Biochemist: The site on this bacterial response regulatory domain-containing protein is largely greasy helix surface with a loop beside it. How does a nanobody cover those nonpolar side chains while satisfying the polar groups among them?

The target is: METSPKSILIIDDEEAIVLLLTTIFGLYGYTSHSCTQPLHAFRMAEELKPDLIILDIAMPEKDGYEICVELKASPSTRNIPIIMLTALALNQDRRKGLEAGADGFVFKPFDPQVVMAEIGRLLS

The starting nanobody is: QVQLQESGGGLVQAGGSLRLSCAASGHTFGILVIGWFRQAPGKEREFVGAIIWSDGIASYADSVKDRFTISRDNAKNTVYLEMNNLKPEDTAVYYCAAVQLVRTPSGGSKFKLYWGQGTQVTVSS

Backbone model:
Amino acid sequence: METSPKSILIIDDEEAIVLLLTTIFGLYGYTSHSCTQPLHAFRMAEELKPDLIILDIAMPEKDGYEICVELKASPSTRNIPIIMLTALALNQDRRKGLEAGADGFVFKPFDPQVVMAEIGRLLS
Amino acid sequence: QVQLQESGGGLVQAGGSLRLSCAASGHTFGILVIGWFRQAPGKEREFVGAIIWSDGIASYADSVKDRFTISRDNAKNTVYLEMNNLKPEDTAVYYCAAVQLVRTPSGGSKFKLYWGQGTQVTVSS
Repeated sequence: METSPKSILIIDDEEAIVLLLTTIFGLYGYTSHSCTQPLHAFRMAEELKPDLIILDIAMPEKDGYEICVELKASPSTRNIPIIMLTALALNQDRRKGLEAGADGFVFKPFDPQVVMAEIGRLLS
Repeated sequence: QVQLQESGGGLVQAGGSLRLSCAASGHTFGILVIGWFRQAPGKEREFVGAIIWSDGIASYADSVKDRFTISRDNAKNTVYLEMNNLKPEDTAVYYCAAVQLVRTPSGGSKFKLYWGQGTQVTVSS
């Protein structure tokens, strides 16, 4: 009997991070989708209804905090766990992410195992 | 600082096989993943599969999962894409790409992406 794999949406304009995460998620049996255009992120999340979102903060045109607020405000997407990718600079990014409703955080550059541990916590 | 060179493309009949190579040279310390992508005329570039550099374990797009295999030869710093049971829809330019963790001039680190030049695969009926 086959069960449907869980899906992860990666919202990040950096193709290196998308390739790295897509590779690792595939090894863990997840299906992944990517969105490199932040202005399309909300609609893509609504259409795909992923089980979890990886969301970069620093993107051109629309940052990850704005996207996180939108996702958490909508009934169709607010229950999807969001892990934000943040720079190591300051605790300010963590506070702003929590205020936007983020469910988890991983600092860049990251160890892929740290990302997988956070996914495991949120999907458990 | 990383150079990637694909080879092994060509013309093959449907049902046939090809093996592509991606040779990595230059400053290869810190490479984490080497992946394969393809782009057919008029279509967006699509992920085919990738291999973790350190342990040689690979993952694949669903469309190629049962037909393609990625492997690594550590001694040659080369990654292979073995393509079996090829179909006309596999016709594309195939690119390899590498993700490397590099030091920045400021002393931090970042992920950097490198692309090869591409190799043409044409599958005839």

Structural biologist: That depends on how each side chain fits. All structures and binding effects here are computed estimates that only experiments could confirm. Numbering runs sequentially along each chain, without an antibody scheme.

Biochemist: The first design changes the binder's A to Q at position 50, S to L at 59 and L to T at 101. On the target, A50 touches T23, and L101 touches P109. S59 lies against G26 and L27 and hydrogen-bonds to the T23 backbone. Does this improve or spoil binding?

Structural biologist: It is predicted to spoil it badly, and no reliable complex emerges. Leucine cannot make serine's side-chain hydrogen bond, and glutamine may crowd T23, but the mutations cannot be judged separately.

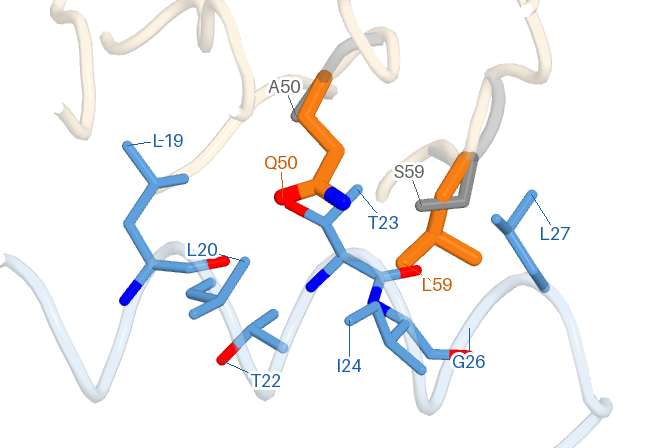
S to L at 59 and A to Q at 50, overlaid on the earlier pose near T23, G26 and L27, with old side chains gray, new ones orange and target residues blue. Each close-up shows one of several predicted models, with close polar atoms joined by dashes; the text goes by what most predictions agree on, which may be fewer bonds.

Biochemist: Take V to T at position 33, A to F at 97 and V to I at 99. V33 meets the target's L19 and T23, A97 grazes L19, and V99 covers A16 and L19. Gain, loss or neutral?

Structural biologist: A large predicted loss, with the binder's placement uncertain. Added polarity or bulk around L19 could be responsible.

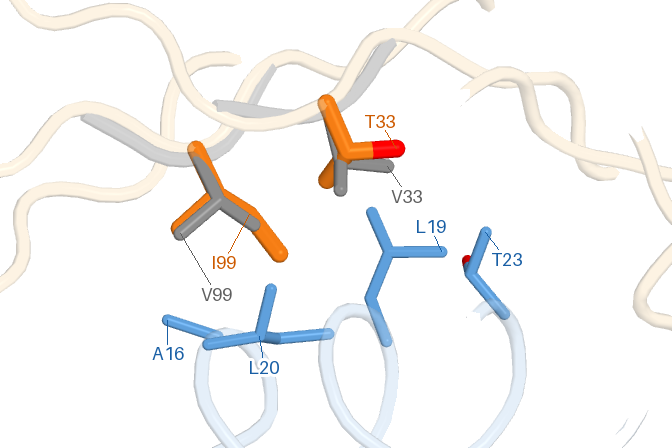
V to I at 99 and V to T at 33, overlaid on the earlier pose near A16, L19 and T23.

Biochemist: Evaluate I to P at position 52, in CDR2, where isoleucine rests on the target's T23 and L27.

Structural biologist: Predicted affinity decreases. Proline keeps L27 but loses T23, and the binder's S59 loses its hydrogen bond. The short, rigid ring probably reaches less far and shifts the loop.

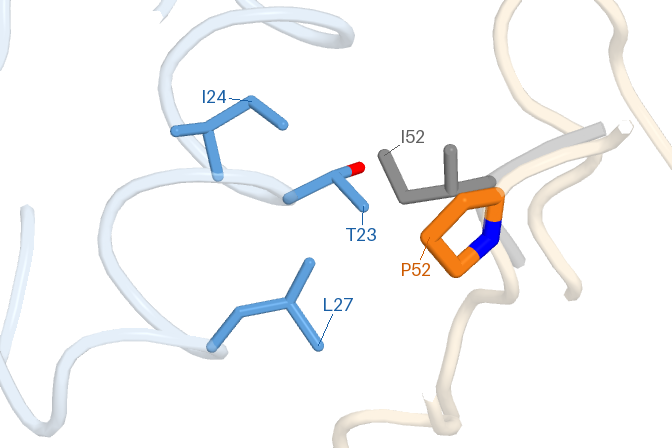
I to P at 52, beside T23, I24 and L27.

Biochemist: Does L to Y at position 113 make it bind better? That CDR3 leucine sits against the target's E15 and A16.

Structural biologist: No, predicted binding is much worse, and the complex is poorly defined. This spot may fit leucine too closely to take a long aromatic side chain.

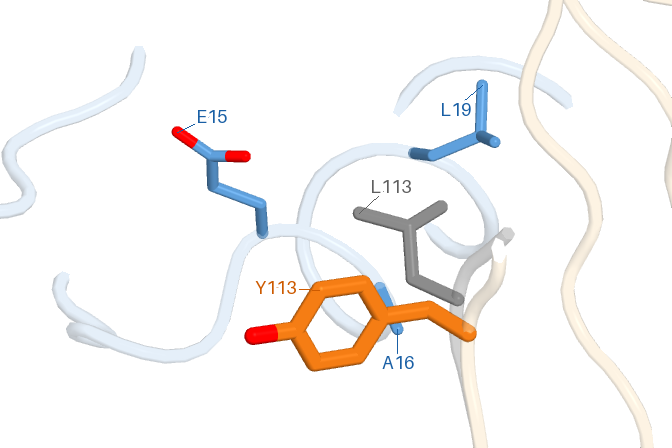
L to Y at 113, beside E15, A16 and L19.

Biochemist: Consider V to R at position 99 with L to G at 101. The valine contacts the target's A16 and L19, the leucine P109. Does that weaken the interaction?

Structural biologist: Yes, greatly, in the prediction, which finds no convincing arrangement. Arginine brings charge to a nonpolar patch and glycine removes a side chain, so either could contribute.

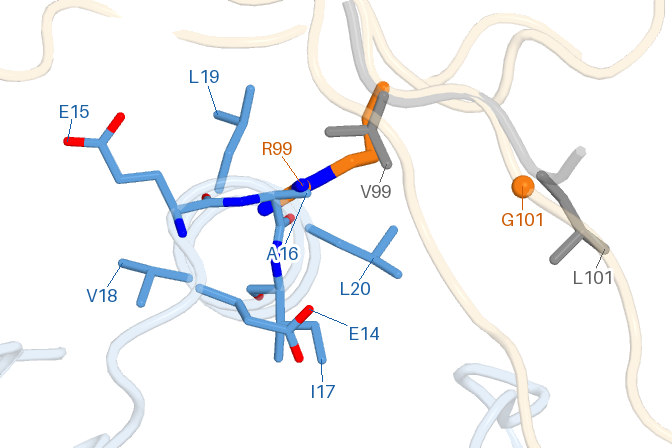
V to R at 99 and L to G at 101, overlaid on the earlier pose near A16 and L19.

Biochemist: Next come V to Y at position 33, A to R at 97 and L to M at 101. The originals touch the target's L19 and T23, the edge of L19, and P109, respectively. Is binding improved or spoiled?

Structural biologist: Severely spoiled, by prediction, with no trustworthy docking. There may be too little room around L19 for tyrosine and arginine, though neither is isolated.

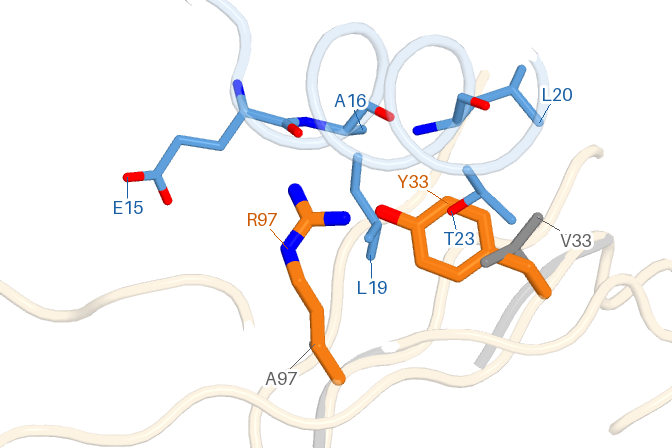
V to Y at 33 and A to R at 97, overlaid on the earlier pose near L19 and T23.

Biochemist: How would you label A to L at position 50, I to L at 57 and S to G at 109? The binder's A50 meets T23, I57 meets L27, and S109 brushes the target's P109.

Structural biologist: A heavy predicted loss, leaving the binding geometry unresolved. Enlarging A50 against the helix is again a suspect, but glycine could also loosen CDR3.

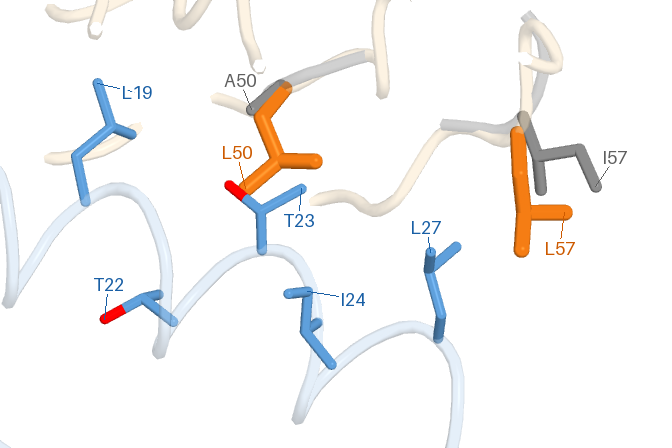
A to L at 50 and I to L at 57, overlaid on the earlier pose near T23 and L27.

Biochemist: Assess A to D at position 50, S to G at 109 and L to Y at 113. The old residues touch the target's T23, P109 lightly, and E15 and A16, respectively.

Structural biologist: Predicted affinity falls steeply, and no dependable complex forms. The tyrosine did that alone, so this says little about the other mutations.

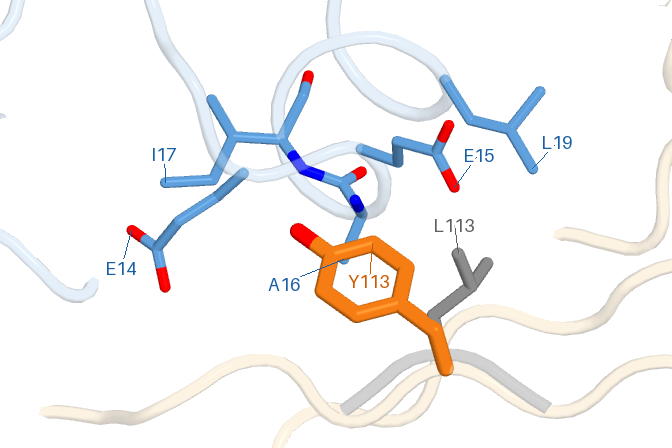
L to Y at 113, overlaid on the earlier pose near E15 and A16.

Biochemist: Is binding better with S to R at position 59 and F to P at 111? S59 bonds to the target's T23 backbone, while F111 nestles among I17, L20, P109 and F110.

Structural biologist: No, it is predicted to be far worse, with no clear placement. Losing the hydroxyl, the ring spanning helix and loop, or both could explain it. The starting sequence remains the working design.

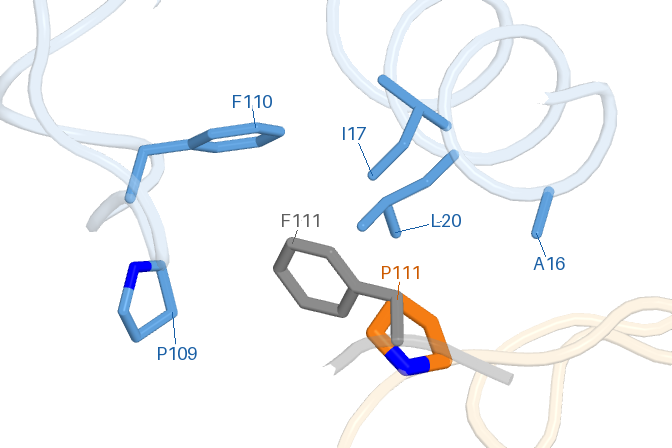
F to P at 111, beside I17, L20, P109 and F110.

Biochemist: Do I to L at position 52 and F to Y at 111 weaken the interaction? I52 contacts the target's T23 and L27, and F111 contacts I17, L20, P109 and F110.

Structural biologist: No, the modelled interaction tightens, and this becomes the working design. L52 keeps the same partners. Y111 still lies on I17, L20 and P109 and now hydrogen-bonds to the F110 backbone, while the binder's V33 gains L20. Tyrosine plausibly adds a polar anchor while preserving the ring's fit, though leucine may share the credit.

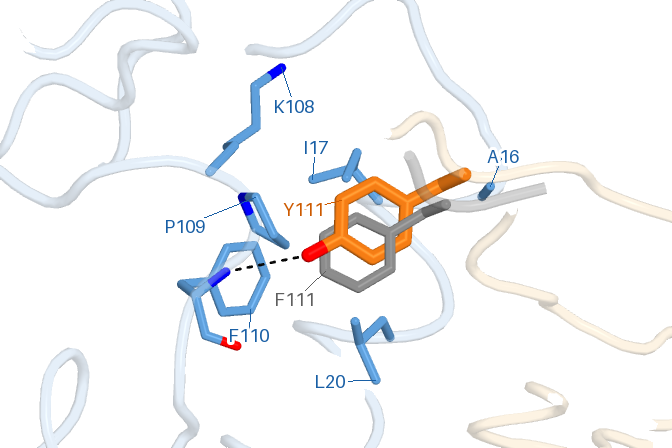
F to Y at 111, beside I17, L20, P109 and F110.

Biochemist: On that design, does L to P at position 113, the leucine against the target's E15 and A16, help or spoil binding?

Structural biologist: It is expected to spoil it badly. Proline keeps both contacts, and the binder's W115 even gains a hydrogen bond to E15, so the contacts don't explain it. As with tyrosine, leucine's shape may be missed, and proline also constrains the backbone.

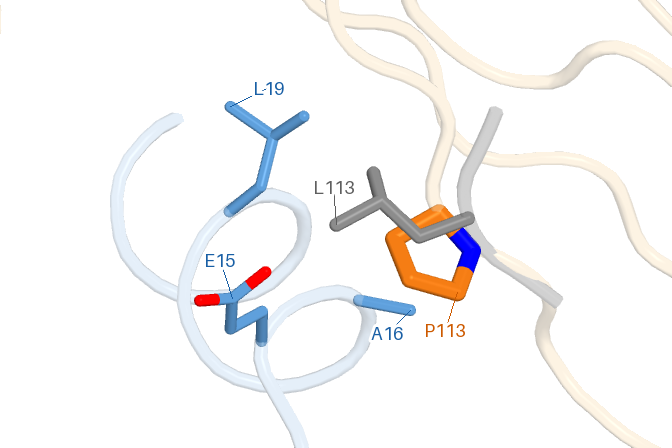
L to P at 113, beside E15, A16 and L19.

Biochemist: Classify I to R at position 57, where isoleucine leans on the target's L27. Gain, loss or neutral?

Structural biologist: A predicted gain, and the working design takes it on. Arginine still rests on L27, presumably through its hydrocarbon stem, with its charge free to face water. No new contact accounts for the improvement.

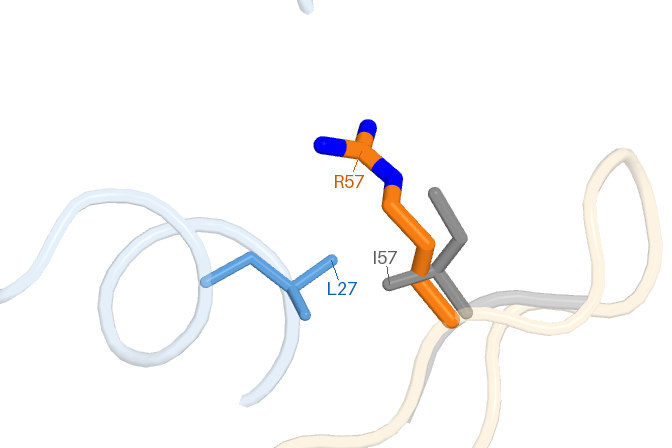
I to R at 57, beside L27.

Biochemist: Evaluate R to Y at position 57, L to F at 101 and Y to I at 111. R57 touches the target's L27, L101 touches P109, and Y111 bridges I17 and L20 to P109 and F110.

Structural biologist: Predicted affinity drops sharply. Y57 contacts G26 and L27 and bonds to the G26 backbone, but F101 has no lasting contact and I111 only skims the helix. The binder's L52 and S59 lose L27, and S59 its hydrogen bond. The new bond apparently cannot offset so much lost packing.

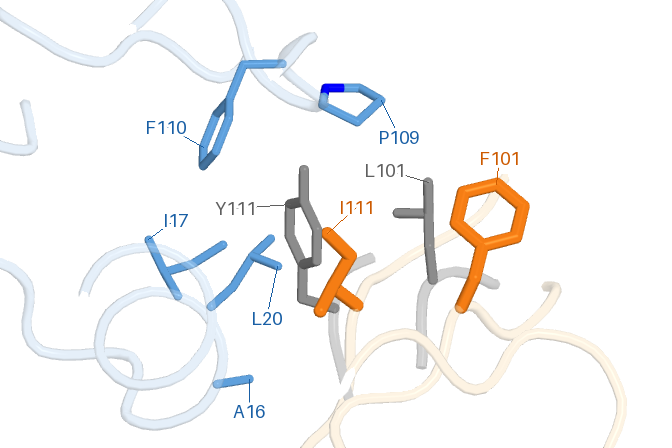
Y to I at 111 and L to F at 101, beside I17, L20, P109 and F110.

Biochemist: Do D to V at position 55, S to T at 59 and V to T at 102 give better binding? D55 and V102 make no persistent contact. S59 touches the target's G26 and L27 and bonds to the T23 backbone.

Structural biologist: Yes, predicted binding goes up, and all three enter the working design. T59 lies against T23, G26 and L27, with its hydrogen bond now going to the G26 backbone. V55 grazes L27, T102 stays clear, and the binder's L52 trades T23 for I24. Threonine at 59 may help by adding a methyl while keeping a hydroxyl, but its share is not isolated.

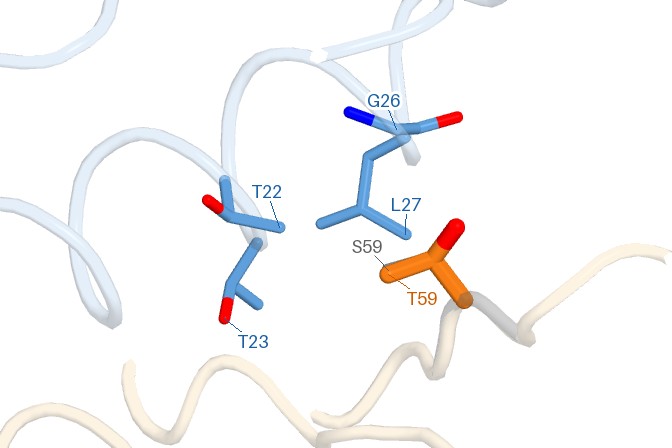
S to T at 59, beside T23, G26 and L27.

Biochemist: Do V to I at position 33 and Y to M at 111 weaken the interaction? V33 covers the target's L19, L20 and T23, while Y111 links I17 and L20 with P109 and F110.

Structural biologist: Yes, the modelled interaction is much weaker. I33 keeps valine's partners, but M111 holds only I17 and L20. The binder's L32 also loses L20, and L52 loses I24. Losing the link to the target's loop seems the likelier cause, though isoleucine may contribute.

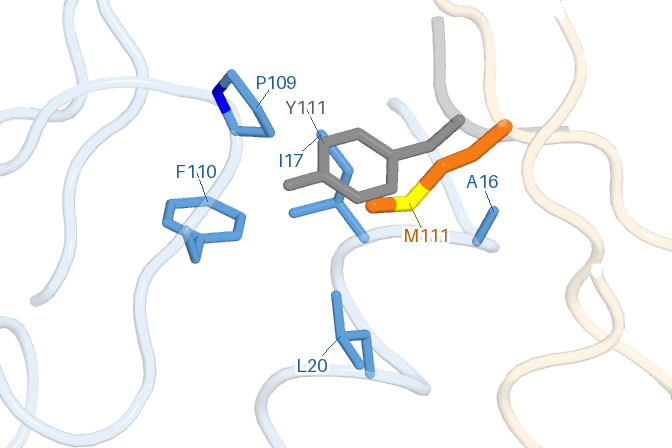
Y to M at 111, beside I17, L20, P109 and F110.

Biochemist: Does Y to N at position 111 alone improve or spoil things? The tyrosine has the same helix and loop contacts, including its bond to the target's F110 backbone.

Structural biologist: It greatly spoils predicted binding. Asparagine touches only I17, and the binder's L101 comes away from P109. A small amide evidently cannot cover this nonpolar patch or reach the backbone beyond it.

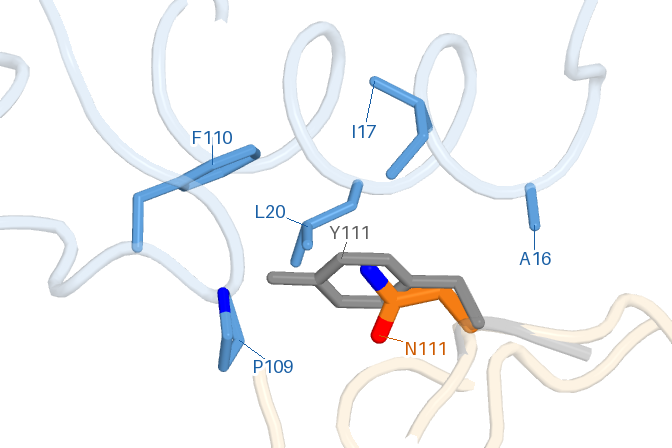
Y to N at 111, beside I17, L20, P109 and F110.

Biochemist: Label L to I at position 52, T to S at 59 and Y to F at 111. L52 touches the target's I24 and L27, T59 bonds to the G26 backbone, and Y111 to that of F110.

Structural biologist: A large predicted loss. I52 contacts T23, I24 and L27, and S59 bonds to T23 again. F111 keeps the packing but lacks the hydrogen bond. This supports L52, T59 and Y111 as a set without ranking them.

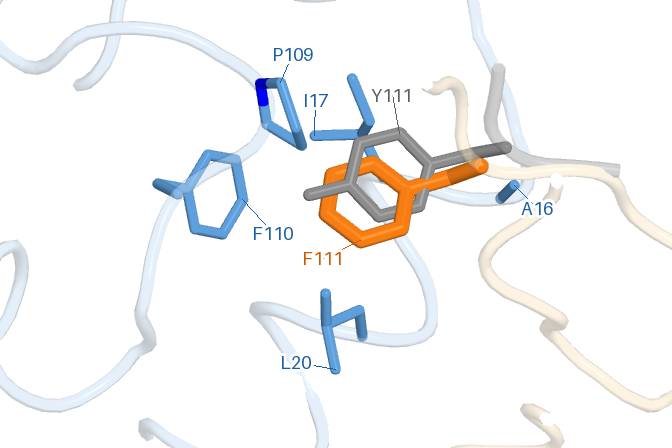
Y to F at 111, beside I17, L20, P109 and F110.

Biochemist: Which design is best overall, and what does this target want?

Structural biologist: The working design with L52, V55, R57, T59, T102 and Y111. It is predicted to bind far better than the start, with a confidently modelled interface.

Its sequence is: QVQLQESGGGLVQAGGSLRLSCAASGHTFGILVIGWFRQAPGKEREFVGAILWSVGRATYADSVKDRFTISRDNAKNTVYLEMNNLKPEDTAVYYCAAVQLTRTPSGGSKYKLYWGQGTQVTVSS

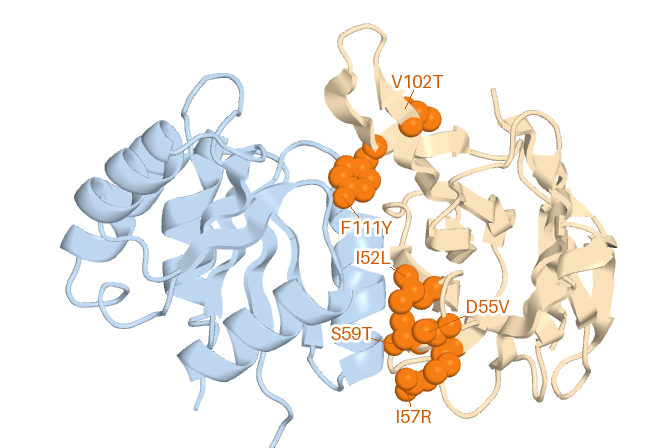
The final complex, with the target pale blue, the binder pale orange and side chains that differ from the start as orange spheres.

Structural biologist: The predictions favor a nonpolar cover over the target's A16, L19, L20 and T23, supplied by the binder's L32, V33, A50 and V99 and framework residues F37 and F47. L101 meets P109, and position 113 prefers leucine against E15 and A16. Position 111 favors an aromatic ring spanning helix and loop, best as tyrosine bonded to the F110 backbone. Around the target's L27, they favor leucine at 52, arginine at 57 and a small hydroxyl side chain, threonine, at 59.

They argue against proline at 52 or 113, tyrosine at 113 and giving up the ring at 111. Extra bulk or charge at 33, 50, 97 and 99 also looks unfavorable, though that evidence comes only from combined mutations.